The starting design is a nanobody modelled against RNA polymerase subunit sigma-54 from Cryomorphaceae, with its CDR3 loop lying along a strand near the target's N-terminus. The target sequence may represent just one domain.

Target: MDKTIQPVNFNASQDLLIHVGEIFDKLDKFNDKIVSADIYLKSLRETPTKEKKIEVRLFIPGKDIFIEQQADSFISAAQQAFDRLKVIIIKDKEKQKSY

Starting nanobody: QVQLVESGGGLVQAGDSLRLSCAASGRTDSLQTMAWFRQAPGKEREFVAAIKLVGGKTYYADSVRGRFTISKDNAKNTVNLRMNSLKSEDTAIYYCAASGAILGRHAARPEAYNYWGQGTQVTVSS

Predicted structure:
Amino acid sequence: MDKTIQPVNFNASQDLLIHVGEIFDKLDKFNDKIVSADIYLKSLRETPTKEKKIEVRLFIPGKDIFIEQQADSFISAAQQAFDRLKVIIIKDKEKQKSY
Amino acid sequence: QVQLVESGGGLVQAGDSLRLSCAASGRTDSLQTMAWFRQAPGKEREFVAAIKLVGGKTYYADSVRGRFTISKDNAKNTVNLRMNSLKSEDTAIYYCAASGAILGRHAARPEAYNYWGQGTQVTVSS
Repeated sequence: MDKTIQPVNFNASQDLLIHVGEIFDKLDKFNDKIVSADIYLKSLRETPTKEKKIEVRLFIPGKDIFIEQQADSFISAAQQAFDRLKVIIIKDKEKQKSY
Repeated sequence: QVQLVESGGGLVQAGDSLRLSCAASGRTDSLQTMAWFRQAPGKEREFVAAIKLVGGKTYYADSVRGRFTISKDNAKNTVNLRMNSLKSEDTAIYYCAASGAILGRHAARPEAYNYWGQGTQVTVSS
């Protein structure tokens, strides 16, 4: 899938953005209708365990799927968001009734 | 900070080819996407082409697809625009732009880019 990965109001390392991209690339294994993803990385003023947030919007023909996930790191947030999205896109594929 | 310097503009005839270059300097290790935009007199700035610096995926405006080629030279921190089969409507100031974001479907949006060059004039005569 094509991806936008945007750090919001901070400079992210190249390694972080590549790693986040690699995590979400795995979604293609479970649903081949995903056109693109918009992924936003935000630092929050929260407790240390919820200091980082990732917002993910998947574009599938006919609709958007949006989630957000907080964790103590962007990689942990991305992995948790991936797990949640995997369940959603598998269910979406099974429920597809129109174009 | 990142500085972008365009070069290679000039006056050419329709049907000619031209190669633009954009050299990036400063803290270039944070850059993820580079692009070319253009602005003709009396028109809004429009997207021309973009490239992801990792992986090299390219994006083109429909008006230039098949005629223009964007490419990168990571060793020199340079992005190039090869423009073939130039037409009078290609006359514009061409701007190099760069972003610290990996830009997919938003690569055509000028607002997605943090750094801009001063531009280089391309004039295509009949």

Numbering runs sequentially along each chain and follows no antibody scheme. All structures here, and all effects judged from their interfaces, are computed rather than measured.

In CDR3, I102 and G104 form backbone hydrogen bonds with target I5 and K3, much as neighbouring strands do in a sheet, while R105 and H106 reach target D38. From CDR1, Q32 rests against L17 in a target helix. In CDR2, V54 meets target I18, and K52, K57 and Y59 gather around target D2. This design is the first template, the running best on which changes are made.

## Trial 1: Q32F, H106N and A112F

With Q32F in CDR1 and H106N and A112F in CDR3, the design ranks higher. F32 keeps the contact with target L17 and adds Q14. N106 trades histidine's packing for hydrogen bonds to both target T4 and D38. F112 reaches target T4 and Q6, where alanine had no lasting contact. Elsewhere, binder S30 meets target N11, while K52 and V54 lose their contacts. No single change can take the credit, and all three enter the template.

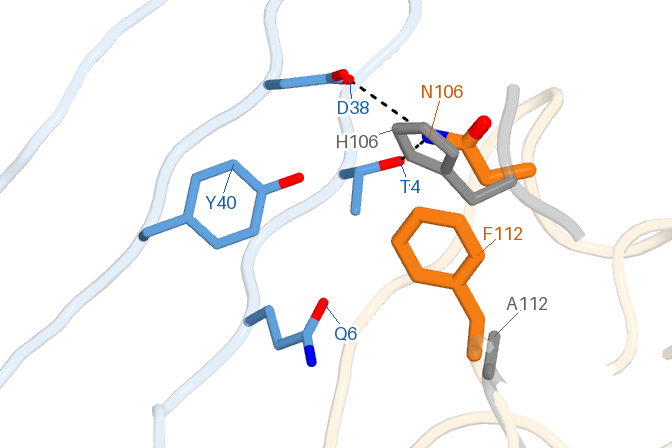
H106N and A112F near target T4, Q6, D38 and Y40, with old side chains gray, new ones orange and target residues blue. Each close-up shows one of several predicted models, with close polar atoms joined by dashes; the text counts only contacts that most of the models share.

## Trial 2: S30I

Predicted affinity rises with S30I in CDR1. Both side chains lie against N11 in a target loop, but isoleucine offers more nonpolar surface and probably fits more snugly. Binder V54 also regains target I18, and the G104 backbone bonds to target T4. The change is carried forward.

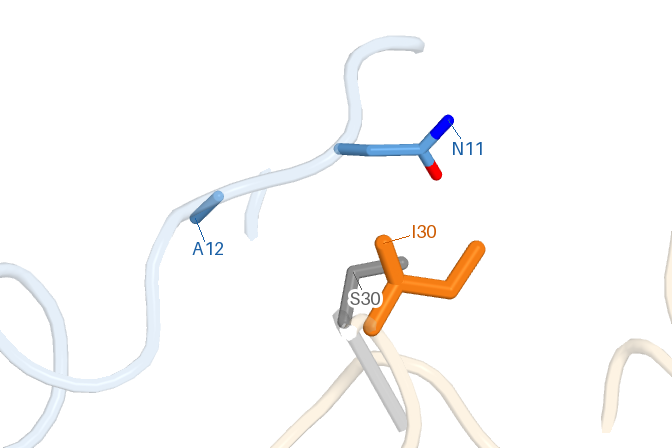
S30I beside target N11 and A12.

## Trial 3: Y59K, G100T and G104L

Combining Y59K in CDR2 with G100T and G104L in CDR3 is predicted to be severely damaging. The nanobody can no longer be placed reliably on the target. Y59 and G100 only grazed it, whereas G104 made backbone bonds to target K3 and T4. Crowding by the leucine is therefore a plausible cause, though it is not isolated here. The template stands.

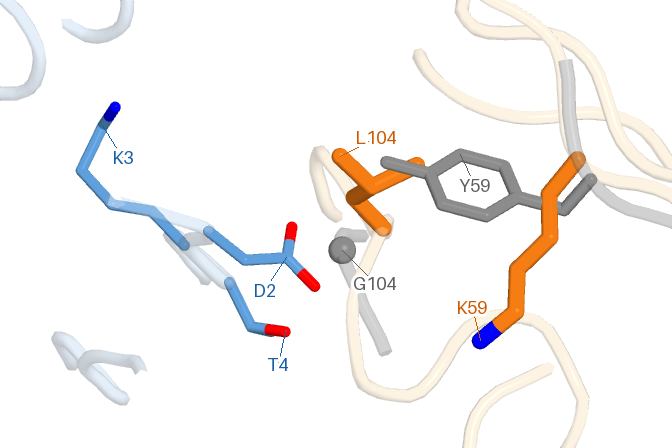
G104L and Y59K with target D2, K3 and T4.

## Trial 4: I102P

The CDR3 change I102P ranks far lower and is dropped. Isoleucine paired its backbone with target I5 and set its side chain against I5 and L17. Proline has no amide hydrogen to donate and less reach, so it may disrupt both roles. No dependable binding arrangement emerges.

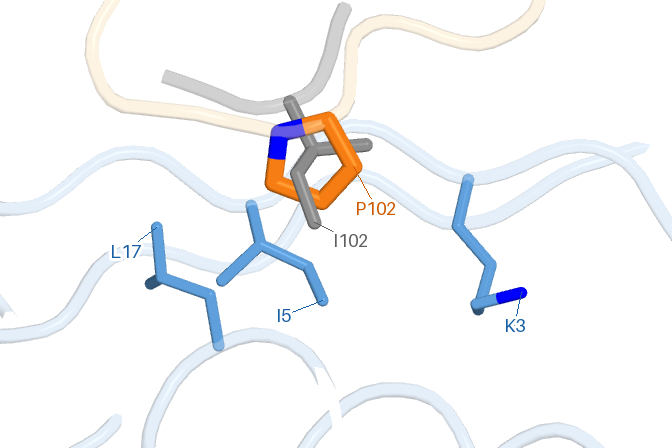
I102P with target K3, I5 and L17.

## Trial 5: L103P

One residue along, L103P has a negative predicted effect. Leucine only brushed target K3 and T4, and proline gains a backbone hydrogen bond to T4. Other contacts appear too, including binder F32 with target I18. However, G104 loses its bond to target T4, F112 leaves target Q6, and V54 leaves target I18. The rigid ring seems to shift the interface at a net cost, so leucine stays.

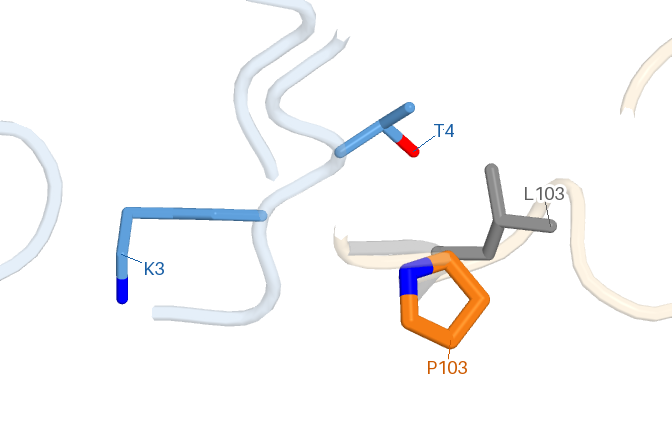
L103P beside target K3 and T4.

## Trial 6: G104P

Predicted affinity falls steeply with G104P, and the template is kept. Glycine bonded through its backbone to target K3 and T4, while the variant has no trustworthy placement. Proline restricts backbone angles and removes the amide hydrogen, either of which could prevent pairing with the target strand.

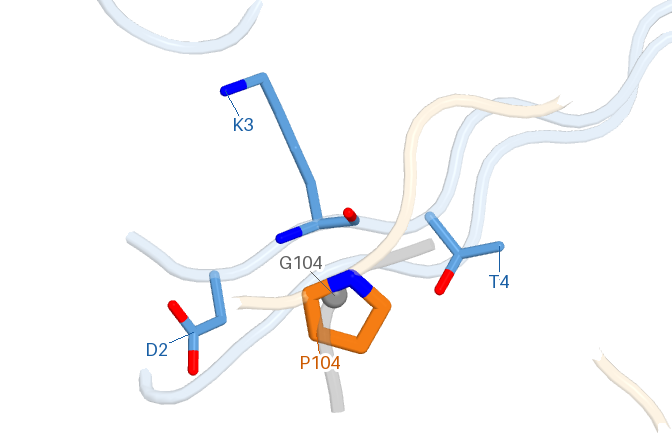
G104P with target D2, K3 and T4.

## Trial 7: G100R

G100R in CDR3 is predicted to be strongly advantageous. Glycine made only glancing contact with target P7 and L17. Arginine, long and tipped with hydrogen-bond donors, reaches the target loop and bonds to N11, and binder F112 recovers its contact with target T4. The new bond plausibly gives CDR3 an anchor beyond the strand. R100 joins the template.

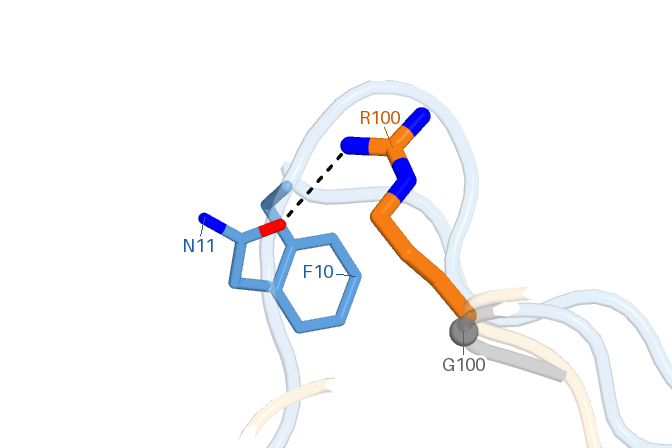
G100R near target F10 and N11.

## Trial 8: L103R

With L103R in CDR3, the design ranks far lower and is set aside. Its position on the target becomes uncertain, which leucine's faint contacts with target K3 and T4 do not explain. Since proline also did worse here, leucine may help maintain the shape of the loop.

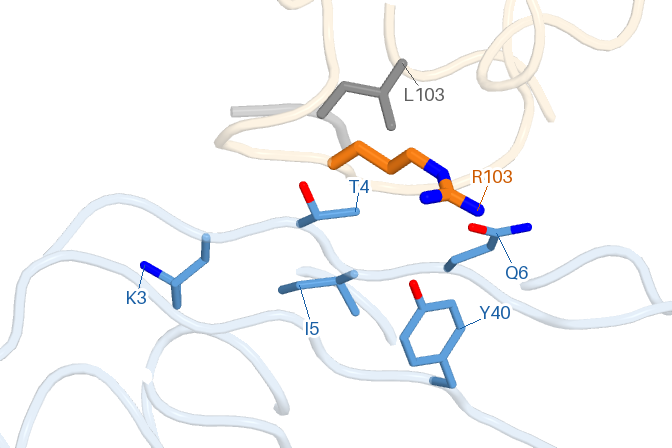
L103R, laid onto the earlier design's pose, with target K3, T4, I5, Q6 and Y40.

## Trial 9: I30N, F32I and G104Y

The joint predicted effect of I30N and F32I in CDR1 and G104Y in CDR3 is strongly negative. The old residues engaged target N11, the helix at Q14 and L17, and the strand at K3 and T4, respectively. With all those sites altered, the model finds no convincing fit. Any of the changes could be responsible, and none is retained.

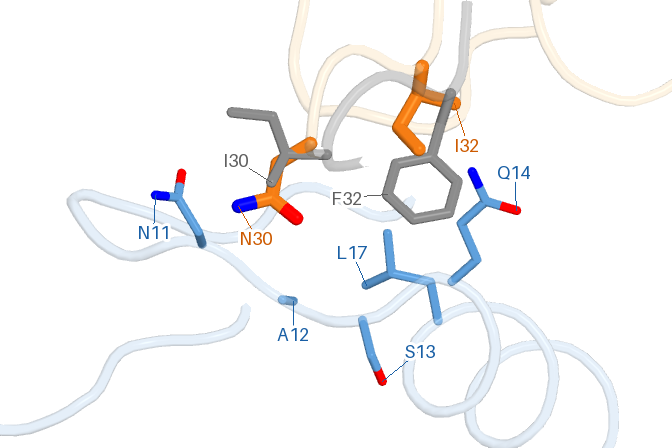
F32I and I30N with target N11, A12, S13, Q14 and L17.

## Trial 10: F112M

F112M in CDR3 is predicted to be tolerated, ranking about level with the template. The ring rested on target T4 and Q6, and methionine only skims them, which suggests that this packing contributes little. With nothing gained, F112 remains.

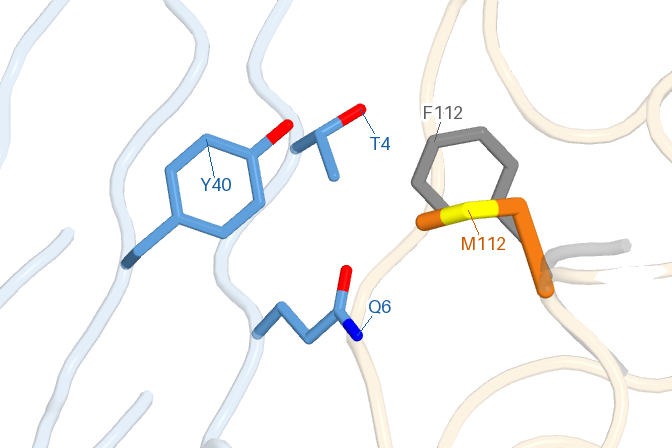
F112M near target T4, Q6 and Y40.

## Trial 11: F32V, Y59R and F112L

Predicted affinity falls sharply when F32V, Y59R and F112L are made together, one in each CDR. None of the new residues holds a consistent target contact, and binder G104 loses its bond to target T4. Both phenylalanines had supplied packing, while Y59 was peripheral. Given the tolerance for methionine at 112, losing the ring against target Q14 and L17 is a likelier cause, though unproven. The template is unchanged.

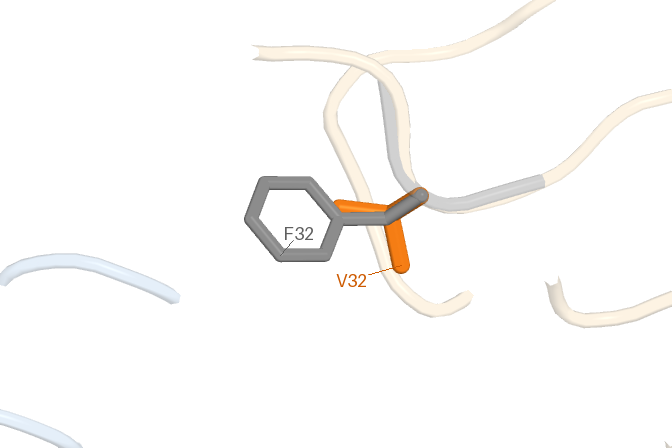
F32V, with the old binder laid onto the new pose and no target residue close enough to draw.

## Trial 12: R100Q, N106H and F112M

A variant carrying R100Q, N106H and F112M in CDR3 ranks far lower and is not kept. Q100 still bonds to target N11. H106 lies against target T4 and D38 but bonds only to D38, and M112 is left just grazing target Q6. Binder K52 and K57 even gain salt bridges to target D2. These contacts do not readily explain so large a drop, and they show that added salt bridges need not mean a better design.

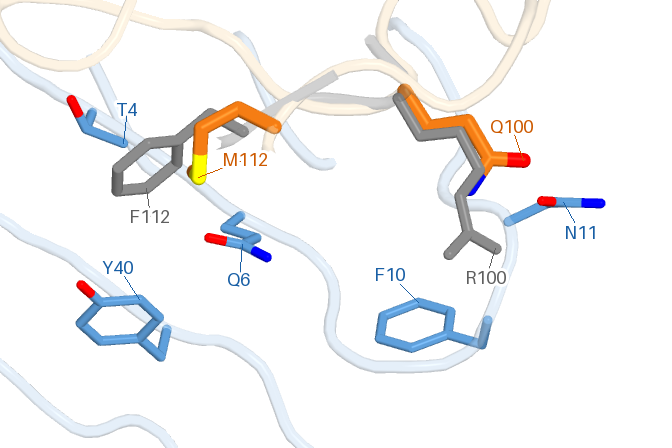
R100Q and F112M with target T4, Q6, F10, N11 and Y40.

## Trial 13: Y59H

The predicted effect of Y59H in CDR2 is neutral. Tyrosine and histidine both make only marginal contact with target D2, so exchanging the rings apparently alters little. The template keeps Y59.

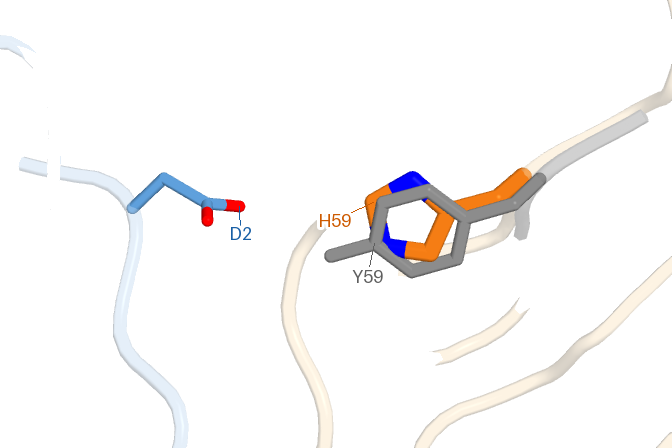
Y59H beside target D2.

## Trial 14: R100W

R100W in CDR3 is predicted to be highly damaging. The hydrogen bond to target N11 disappears, and tryptophan settles against target P7. A bulky ring there seems a poor substitute for a flexible polar side chain that reaches N11, so arginine stays.

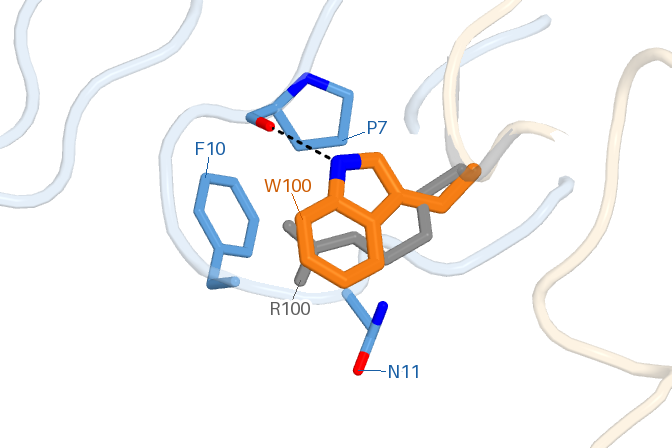
R100W with target P7, F10 and N11.

## Trial 15: F32L

After F32L in CDR1, predicted affinity falls a long way. Leucine still meets target Q14 and L17, although binder V54 loses a contact with Q14. The broad, flat phenylalanine may cover the helix in a way that a smaller aliphatic side chain cannot, consistent with the poor showing of the combinations containing isoleucine or valine here. F32 is retained.

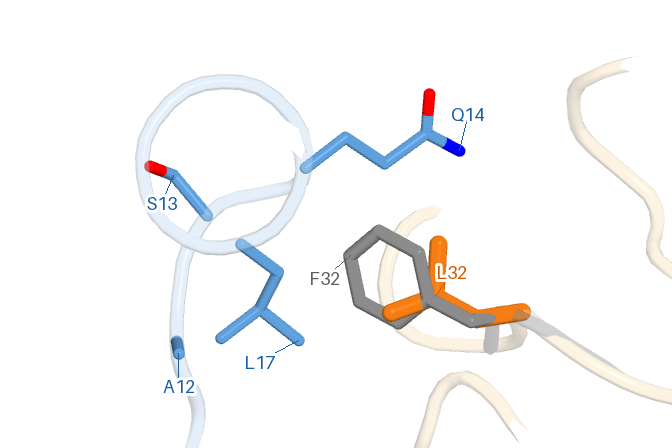
F32L with target A12, S13, Q14 and L17.

## Trial 16: I30Q

The CDR1 change I30Q ranks lower and is discarded. Glutamine lies against target N11 as isoleucine did, so the contact partner alone does not explain the difference. Isoleucine has now outranked both serine and glutamine, suggesting that this spot favors a nonpolar side chain even beside a polar target residue.

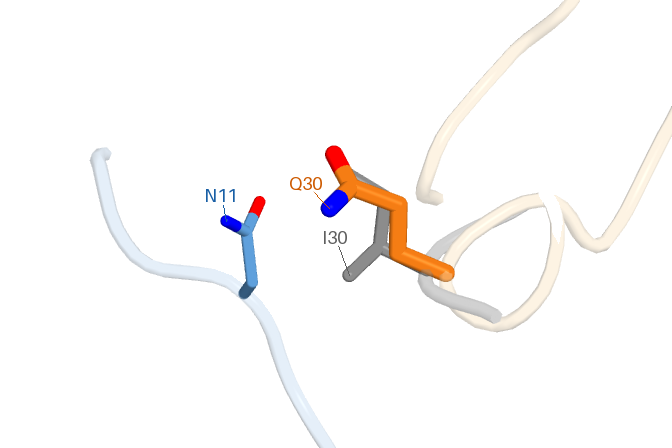
I30Q beside target N11.

## Trial 17: V54M, R100Y and G104H

Together, V54M in CDR2 and R100Y and G104H in CDR3 have a large negative predicted effect. In the template, V54 touches target Q14, R100 bonds to target N11 and G104 pairs with the target strand. The variant cannot be positioned with any certainty. Rings at 100 and 104 are both suspect in light of earlier trials, but their effects cannot be separated. The template holds.

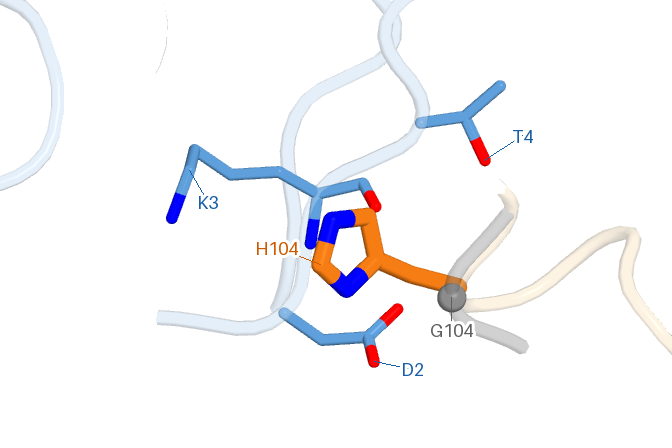
G104H, laid onto the earlier design's pose, with target D2, K3 and T4.

## Trial 18: R105K

Predicted affinity is essentially unchanged by R105K in CDR3. Lysine gives up arginine's packing against target D2 but preserves the backbone hydrogen bond to it and the positive charge, which may be enough. R105 stays in place.

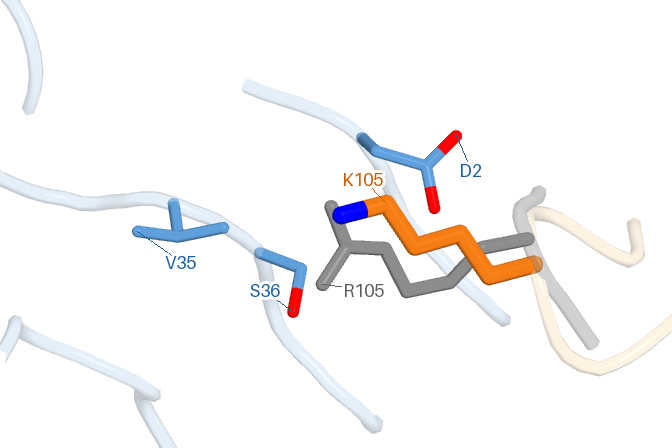
R105K near target D2, V35 and S36.

## The final design and what the target favors

The best design is the template established in trial 7, carrying S30I, Q32F, G100R, H106N and A112F. It ranks far higher than the start, and its interface is predicted with confidence.

Final nanobody: QVQLVESGGGLVQAGDSLRLSCAASGRTDILFTMAWFRQAPGKEREFVAAIKLVGGKTYYADSVRGRFTISKDNAKNTVNLRMNSLKSEDTAIYYCAASRAILGRNAARPEFYNYWGQGTQVTVSS

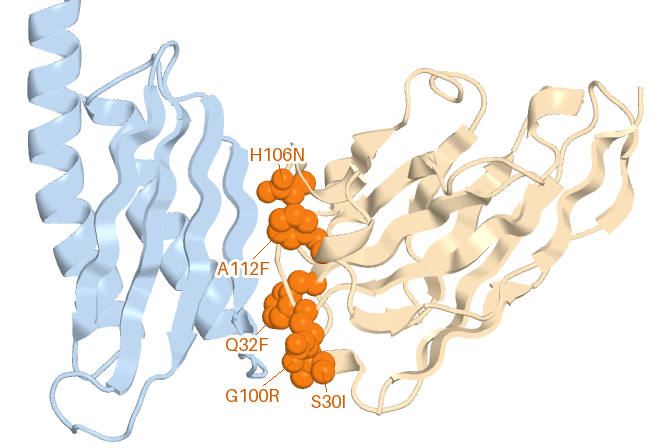
The final complex, with the target pale blue, the binder pale orange and side chains that differ from the start as orange spheres.

The predictions favor a CDR3 that pairs its backbone with the target strand from K3 to I5. Binder I102 contributes both backbone bonding and nonpolar contact with target I5 and L17, and L103 is best left alone despite its slight contact. Every variant lacking G104 ranks far lower, although only proline is tested there on its own.

Beyond the strand, the predictions favor a long hydrogen-bond donor, arginine, at binder position 100 to reach target N11, with nonpolar isoleucine at 30 against the same residue. Against target Q14 and L17, they favor aromatic phenylalanine at 32. Binder N106 offers suitable polar bonds to target T4 and D38, though its own contribution is never isolated.

There is some latitude at binder positions 59, 105 and 112, where histidine, lysine and methionine, respectively, are predicted to be tolerated. The changes to avoid are proline anywhere from 102 to 104, arginine at 103, tryptophan at 100, a smaller aliphatic residue at 32 and a polar one at 30.